Side chains at the interface of a minibinder and a DUF6894 protein

A tryptophan, the only one in the target sequence, sat at the end of a strand bordering the binding site. Beside that strand ran a helix bearing both nonpolar and charged side chains. The target was a DUF6894 domain-containing protein from Hyphomicrobiales, and its partner was an 89-residue minibinder. All structures and binding outcomes here were computed, and none was tested by experiment.

Target sequence: MARYYFDLHNGEGPTRDEHGTELKSREDIPKELTRILLDVARDELPAGDRMTIAITVRDESGDPVTVASLVFNNEWLDVLR

Starting binder: SSAARRGKGGILVTVELKSDNVSEDLIEEVREYREDYRKEYEEYKKNEGDEKEIRYMEEFLDFIEMLKELLKEMYEEQKAEEEAEEGEQ

Predicted structure:
Amino acid sequence: MARYYFDLHNGEGPTRDEHGTELKSREDIPKELTRILLDVARDELPAGDRMTIAITVRDESGDPVTVASLVFNNEWLDVLR
Amino acid sequence: SSAARRGKGGILVTVELKSDNVSEDLIEEVREYREDYRKEYEEYKKNEGDEKEIRYMEEFLDFIEMLKELLKEMYEEQKAEEEAEEGEQ
Repeated sequence: MARYYFDLHNGEGPTRDEHGTELKSREDIPKELTRILLDVARDELPAGDRMTIAITVRDESGDPVTVASLVFNNEWLDVLR
Repeated sequence: SSAARRGKGGILVTVELKSDNVSEDLIEEVREYREDYRKEYEEYKKNEGDEKEIRYMEEFLDFIEMLKELLKEMYEEQKAEEEAEEGEQ
């Protein structure tokens, strides 16, 4: 068991995770990362036609372990005029 | 590594995932997420929810499916690379 911190970076600037999440191993990080990315995308999708979400994962020492990002471009091709 | 994909039918979606460790468990997690969201969508629709919100939920279901397919492609590529390295004698 180790605690990891998932800092969110969206167009408004970084949001530092002060709480953290305990995971059984670092092999669980990709699943938790994906869940968080999807939750943020779900909340952000109605707000606009472009979305960039990045998450930096830190360990208890504060060292970055991995990053993930998601870019969504909702372009209506028939409205490009 | 990173990856991008395009949707068809008037929506263009680009997905970039920089994780080097894609697993079958990760792909299954995305499928389960989509199924849970689909249940929320069906309930919202049954309760006569706002049509604009229903459309957004449908677009997000499509987005999750595209992400799942991207992860499957990354997994297959990762497996092929591993097999090529192990198969060299």

Every mutation was made in the binder, and the starting design served as the first running best.

1. Our model estimated that L12→K with Y33→L diminished binding. L12 had only grazed the target strand, whereas Y33, on the binder's first helix, had rested against target L38 and hydrogen-bonded to target D39. The candidate could not be placed reliably. Losing the tyrosine was a plausible cause, but the two mutations were not separated.

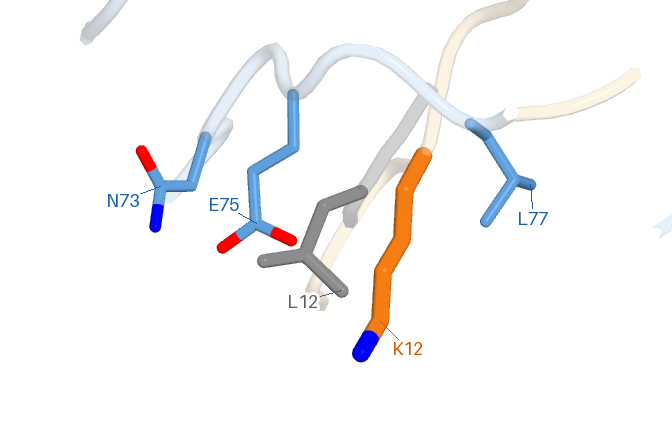
L12→K near target N73, E75 and L77, with the old side chain gray, the new one orange and target residues blue. In every panel, a dashed line is a polar contact in that particular model; only those that persist from model to model count as bonds in the text.

2. One change was made to the binder, V30→N, and the predicted outcome was a decline in binding. V30, on the first helix, had scarcely reached target T34, yet the candidate had no dependable binding arrangement. So light a contact did not explain the loss.

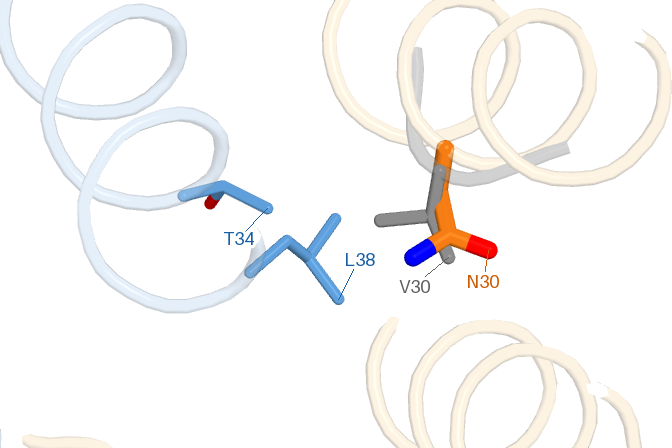
V30→N near target T34 and L38.

3. Against the running best, the F60→D candidate lost on predicted affinity. From the second helix, F60 had lain against target L38, A41, R42 and L45, and no trustworthy complex emerged without it. A short, charged aspartate was probably a poor match for this largely nonpolar patch.

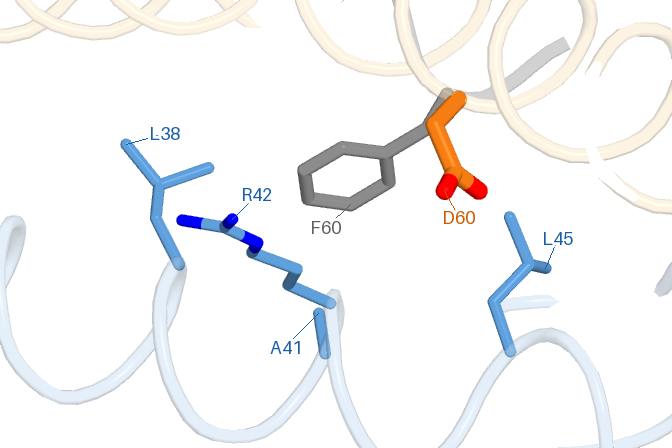
F60→D, laid onto the earlier pose, with target L38, A41, R42 and L45.

4. Our model estimated that E29→F boosted binding. The glutamate, on the first helix, had formed a salt bridge with target R35, while the phenylalanine leaned on target K31 and R35. Lysine and arginine carry their charges on long hydrocarbon stems, and covering these may have been worth more than an exposed ion pair. This candidate became the running best.

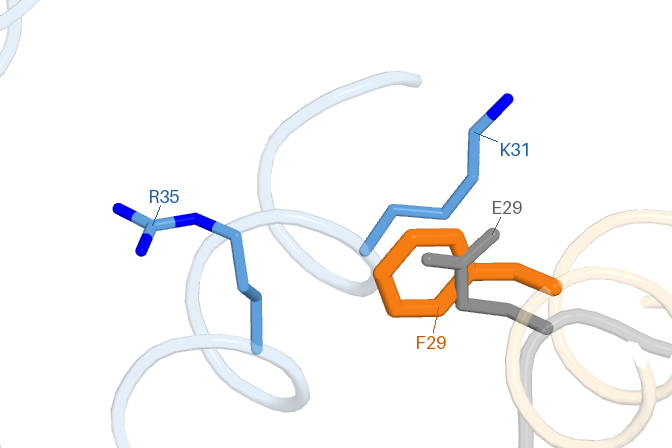
E29→F with target K31 and R35.

5. The binder received G10→N and F60→N, and computed binding declined. N10, in a loop, gained contact with target W76, but N60 only brushed target R42 and L45 and no longer reached L38 or A41 on the same helix. The missing ring was the likelier cause, given candidate 3.

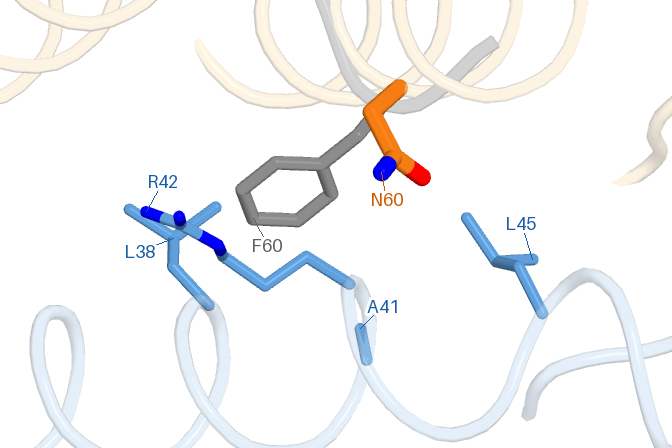
F60→N with target L38, A41, R42 and L45.

6. Against the running best, the candidate with I11→Q and E59→L won on predicted affinity. Both old residues had made only glancing contacts. Q11, on the binder's second strand, hydrogen-bonded to target N74 and lay against target W76, while L59, on the second helix, gave target L45 a nonpolar partner. Backbone hydrogen bonds also appeared from binder G10, L12 and T14 to target L77, E75 and N73, respectively, pairing the strands. Neither mutation could be credited alone, and both were carried forward.

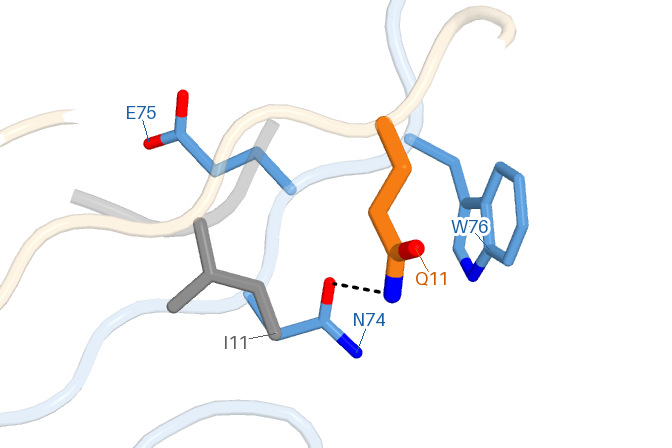
I11→Q, with the old binder laid onto the new pose, near target N74, E75 and W76.

7. Our model estimated that L17→T with Y56→F weakened binding. T17, on the strand, hydrogen-bonded to the backbone of target V67. F56, on the second helix, touched target R42, L45 and P46 but lacked the tyrosine's hydrogen bond to the P46 backbone. The binder shifted, and its strand pairing slipped two residues along the target, which may have outweighed the new contacts.

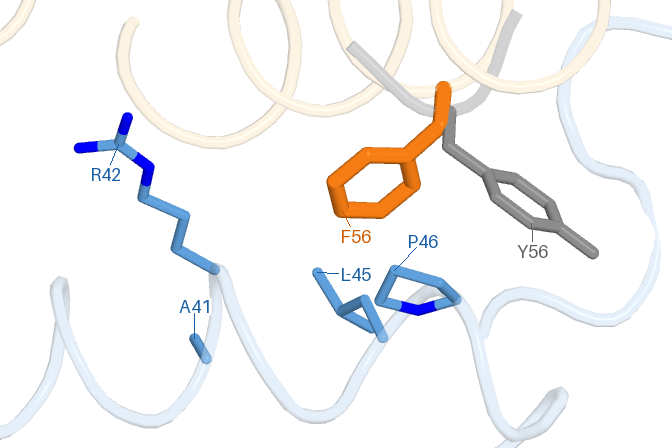
Y56→F with target A41, R42, L45 and P46.

8. The mutation F60→V was made, and modelled binding fell. Valine kept contact with target R42 and L45 but fell short of target L38 and A41. Although binder I64 now met target L38, nonpolar character alone seemed insufficient at position 60 without the ring's reach.

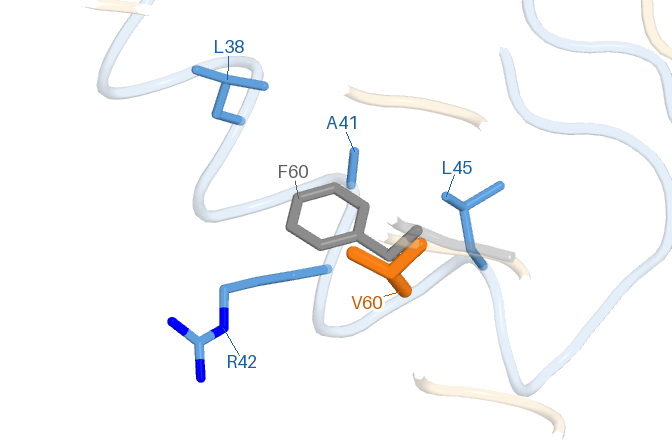
F60→V with target L38, A41, R42 and L45.

9. Against the running best, the Y56→I candidate tied on predicted affinity. Isoleucine still rested on target P46 but could not hydrogen-bond to its backbone, suggesting that this bond contributed little. Y56 was retained.

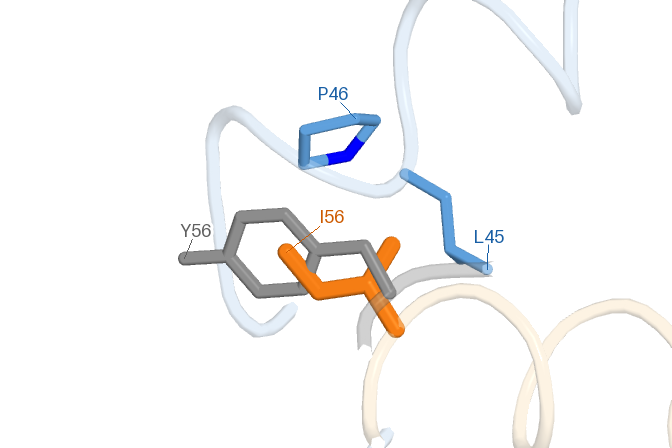
Y56→I with target L45 and P46.

10. Our model estimated that T14→N with F60→V diminished binding. The backbone hydrogen bond between binder position 14 and target N73 disappeared, perhaps because asparagine favors strands less than threonine does. V60 again missed target L38 and A41. Since F60→V had already lost alone, the cost of N14 remained unclear.

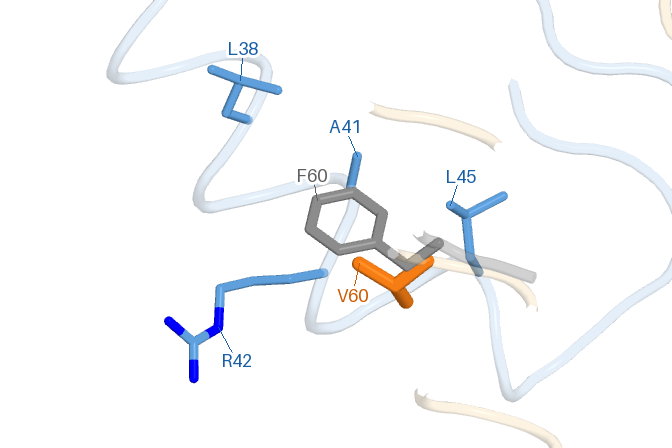
F60→V beside target L38, A41, R42 and L45.

11. The binder received L67→V, and predicted binding improved. Both side chains, on the second helix, touched target L38, while binder L17 newly settled against target L70. The smaller residue may have let the surfaces fit more closely, though its own contacts did not show why. V67 was carried forward.

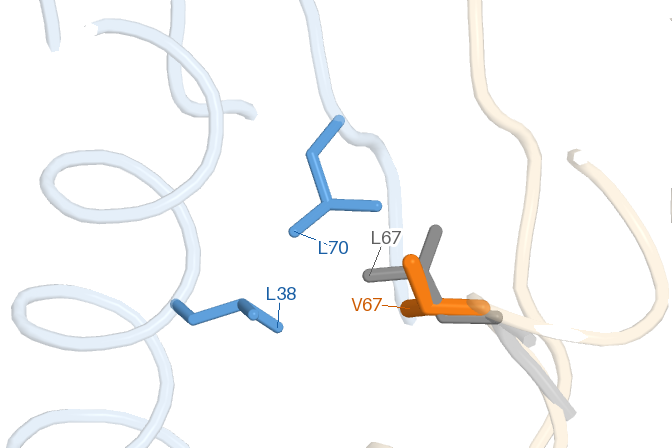
L67→V with target L38 and L70.

12. Against the running best, the Y33→K candidate lost on expected affinity. Tyrosine had covered target L38 and hydrogen-bonded to target D39, whereas lysine merely skimmed target R35 and L38. Binder V67 also left target L38. Salt bridges gained elsewhere apparently could not replace the ring and its hydroxyl.

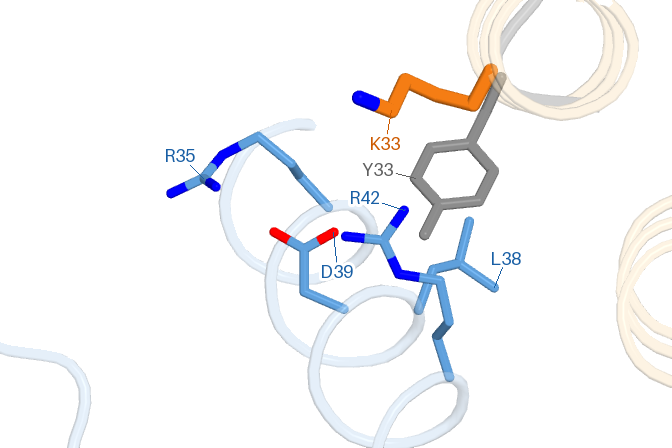
Y33→K with target R35, L38, D39 and R42.

13. Our model estimated that F29→R reduced binding. Arginine still touched target K31, but it gave up the ring's contact with target R35 and brought like charges together. Repulsion probably added to the lost packing. At this position, phenylalanine had now outranked side chains of either charge.

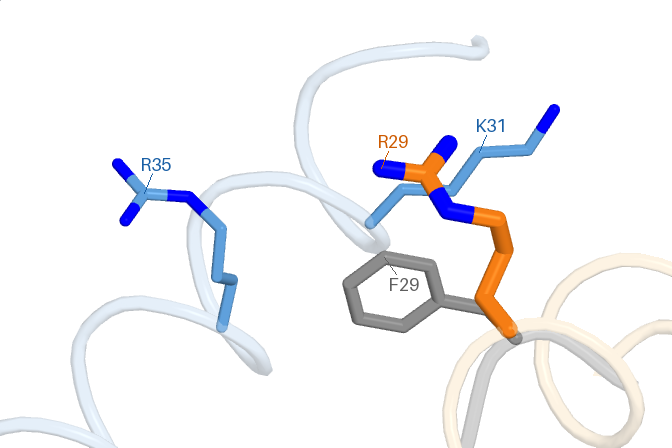
F29→R with target K31 and R35.

14. The mutation R55→F was made, and computed binding was essentially unchanged. Either side chain lay against target W76 from the second helix. Binder L59 gained contact with target F72, while binder G10 lost its backbone bond and F60 drew away from target L38. These changes may have cancelled, and R55 stayed.

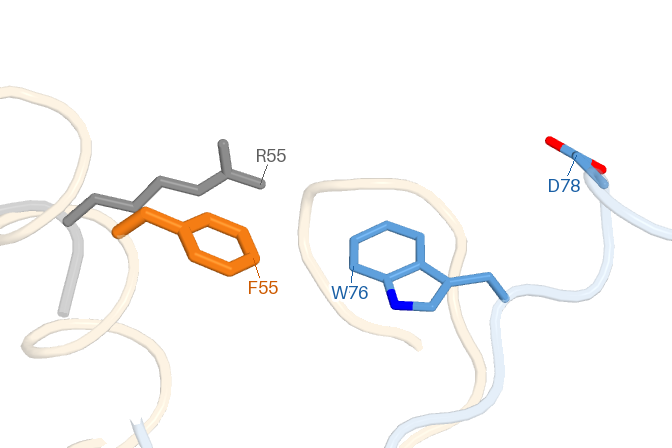
R55→F with target W76 and D78.

15. Against the running best, the S19→I candidate won on predicted affinity. Serine, in the loop after the binder's second strand, had hardly reached target A68. Isoleucine nestled against target P30, L33 and A68, probably burying nonpolar surface between the target's helix and strand. I19 was carried forward.

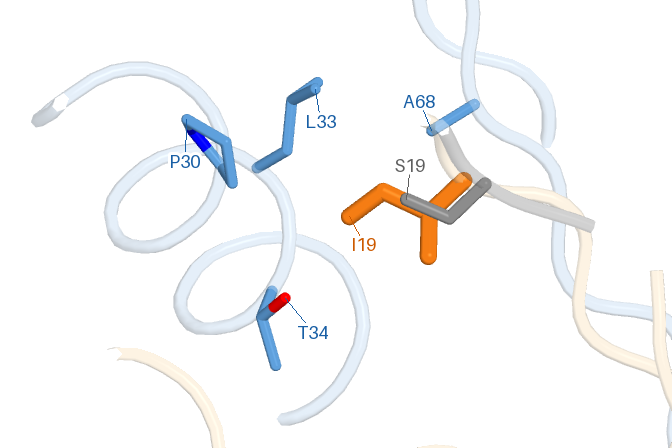
S19→I with target P30, L33, T34 and A68.

16. Our model estimated that F60→P diminished binding. Of the ring's contacts with target L38, A41 and R42, proline kept only the last, and binder F63 also lost target L38. Lacking a backbone amide hydrogen, proline may have disturbed the second helix as well.

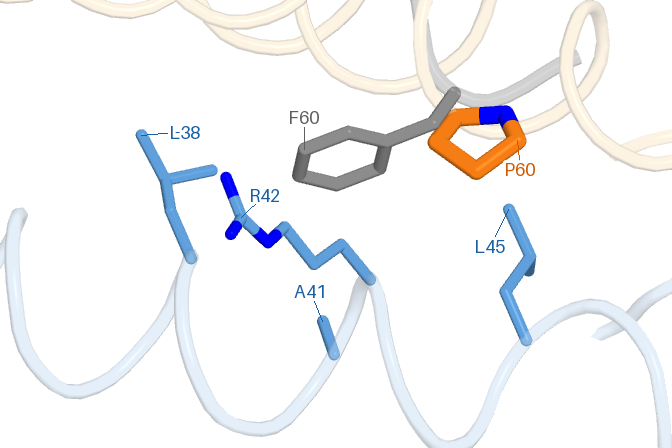
F60→P with target L38, A41, R42 and L45.

17. The binder received F63→M, and predicted binding stayed about the same. From the second helix, F63 had spanned target L38, A41, L45, L70 and F72, of which methionine kept A41 and F72. New contacts from binder V13 and L59 to target F72 may have compensated. F63 was retained.

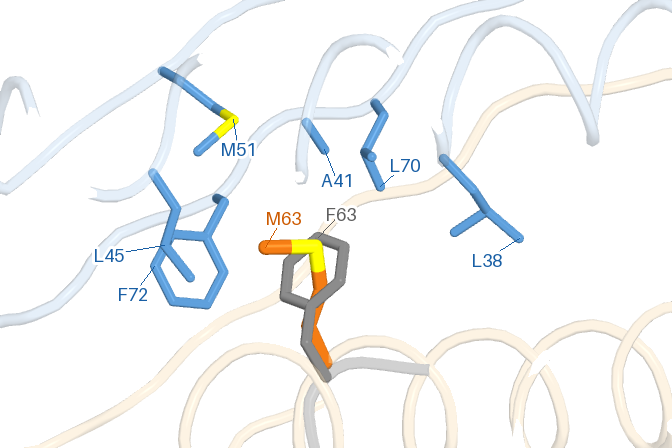
F63→M with target L38, A41, L45, M51, L70 and F72.

The overall best was candidate 15, which carried I11→Q, S19→I, E29→F, E59→L and L67→V. Its predicted binding was far better than that of the starting design.

Final binder: SSAARRGKGGQLVTVELKIDNVSEDLIEFVREYREDYRKEYEEYKKNEGDEKEIRYMELFLDFIEMVKELLKEMYEEQKAEEEAEEGEQ

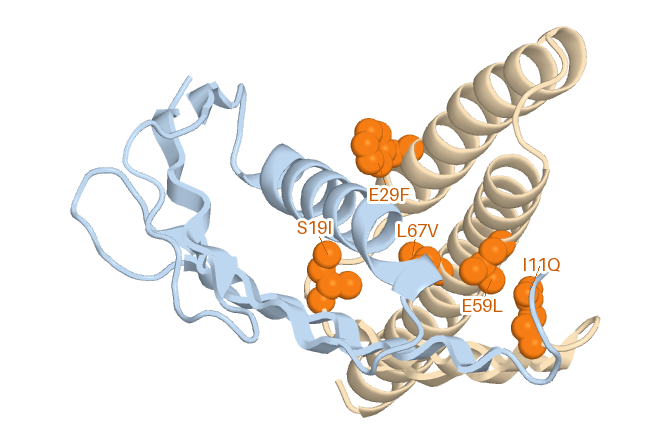
The final complex, with the target pale blue, the binder pale orange and side chains that differ from the start as orange spheres.

Overall, the predictions favored a binder that paired with the target's strand while covering its helix. Binder positions 10, 12, 14, 16 and 18 supplied the backbone hydrogen bonds. Along the target helix, the preferred side chains were a branched nonpolar residue at 19 against target P30 and L33, phenylalanine at 29 over target K31 and R35, tyrosine at 33 for target L38 and D39, and phenylalanine at 60 across target L38, A41 and R42. Valine was preferred to leucine at 67, and glutamine at 11 and leucine at 59 were favored as a pair. Binder positions 55, 56 and 63 each tolerated another sizeable nonpolar side chain. The predictions argued against charge at 29, asparagine at 30, loss of the ring at 33 or 60, and combinations of mutations that shifted the strand pairing.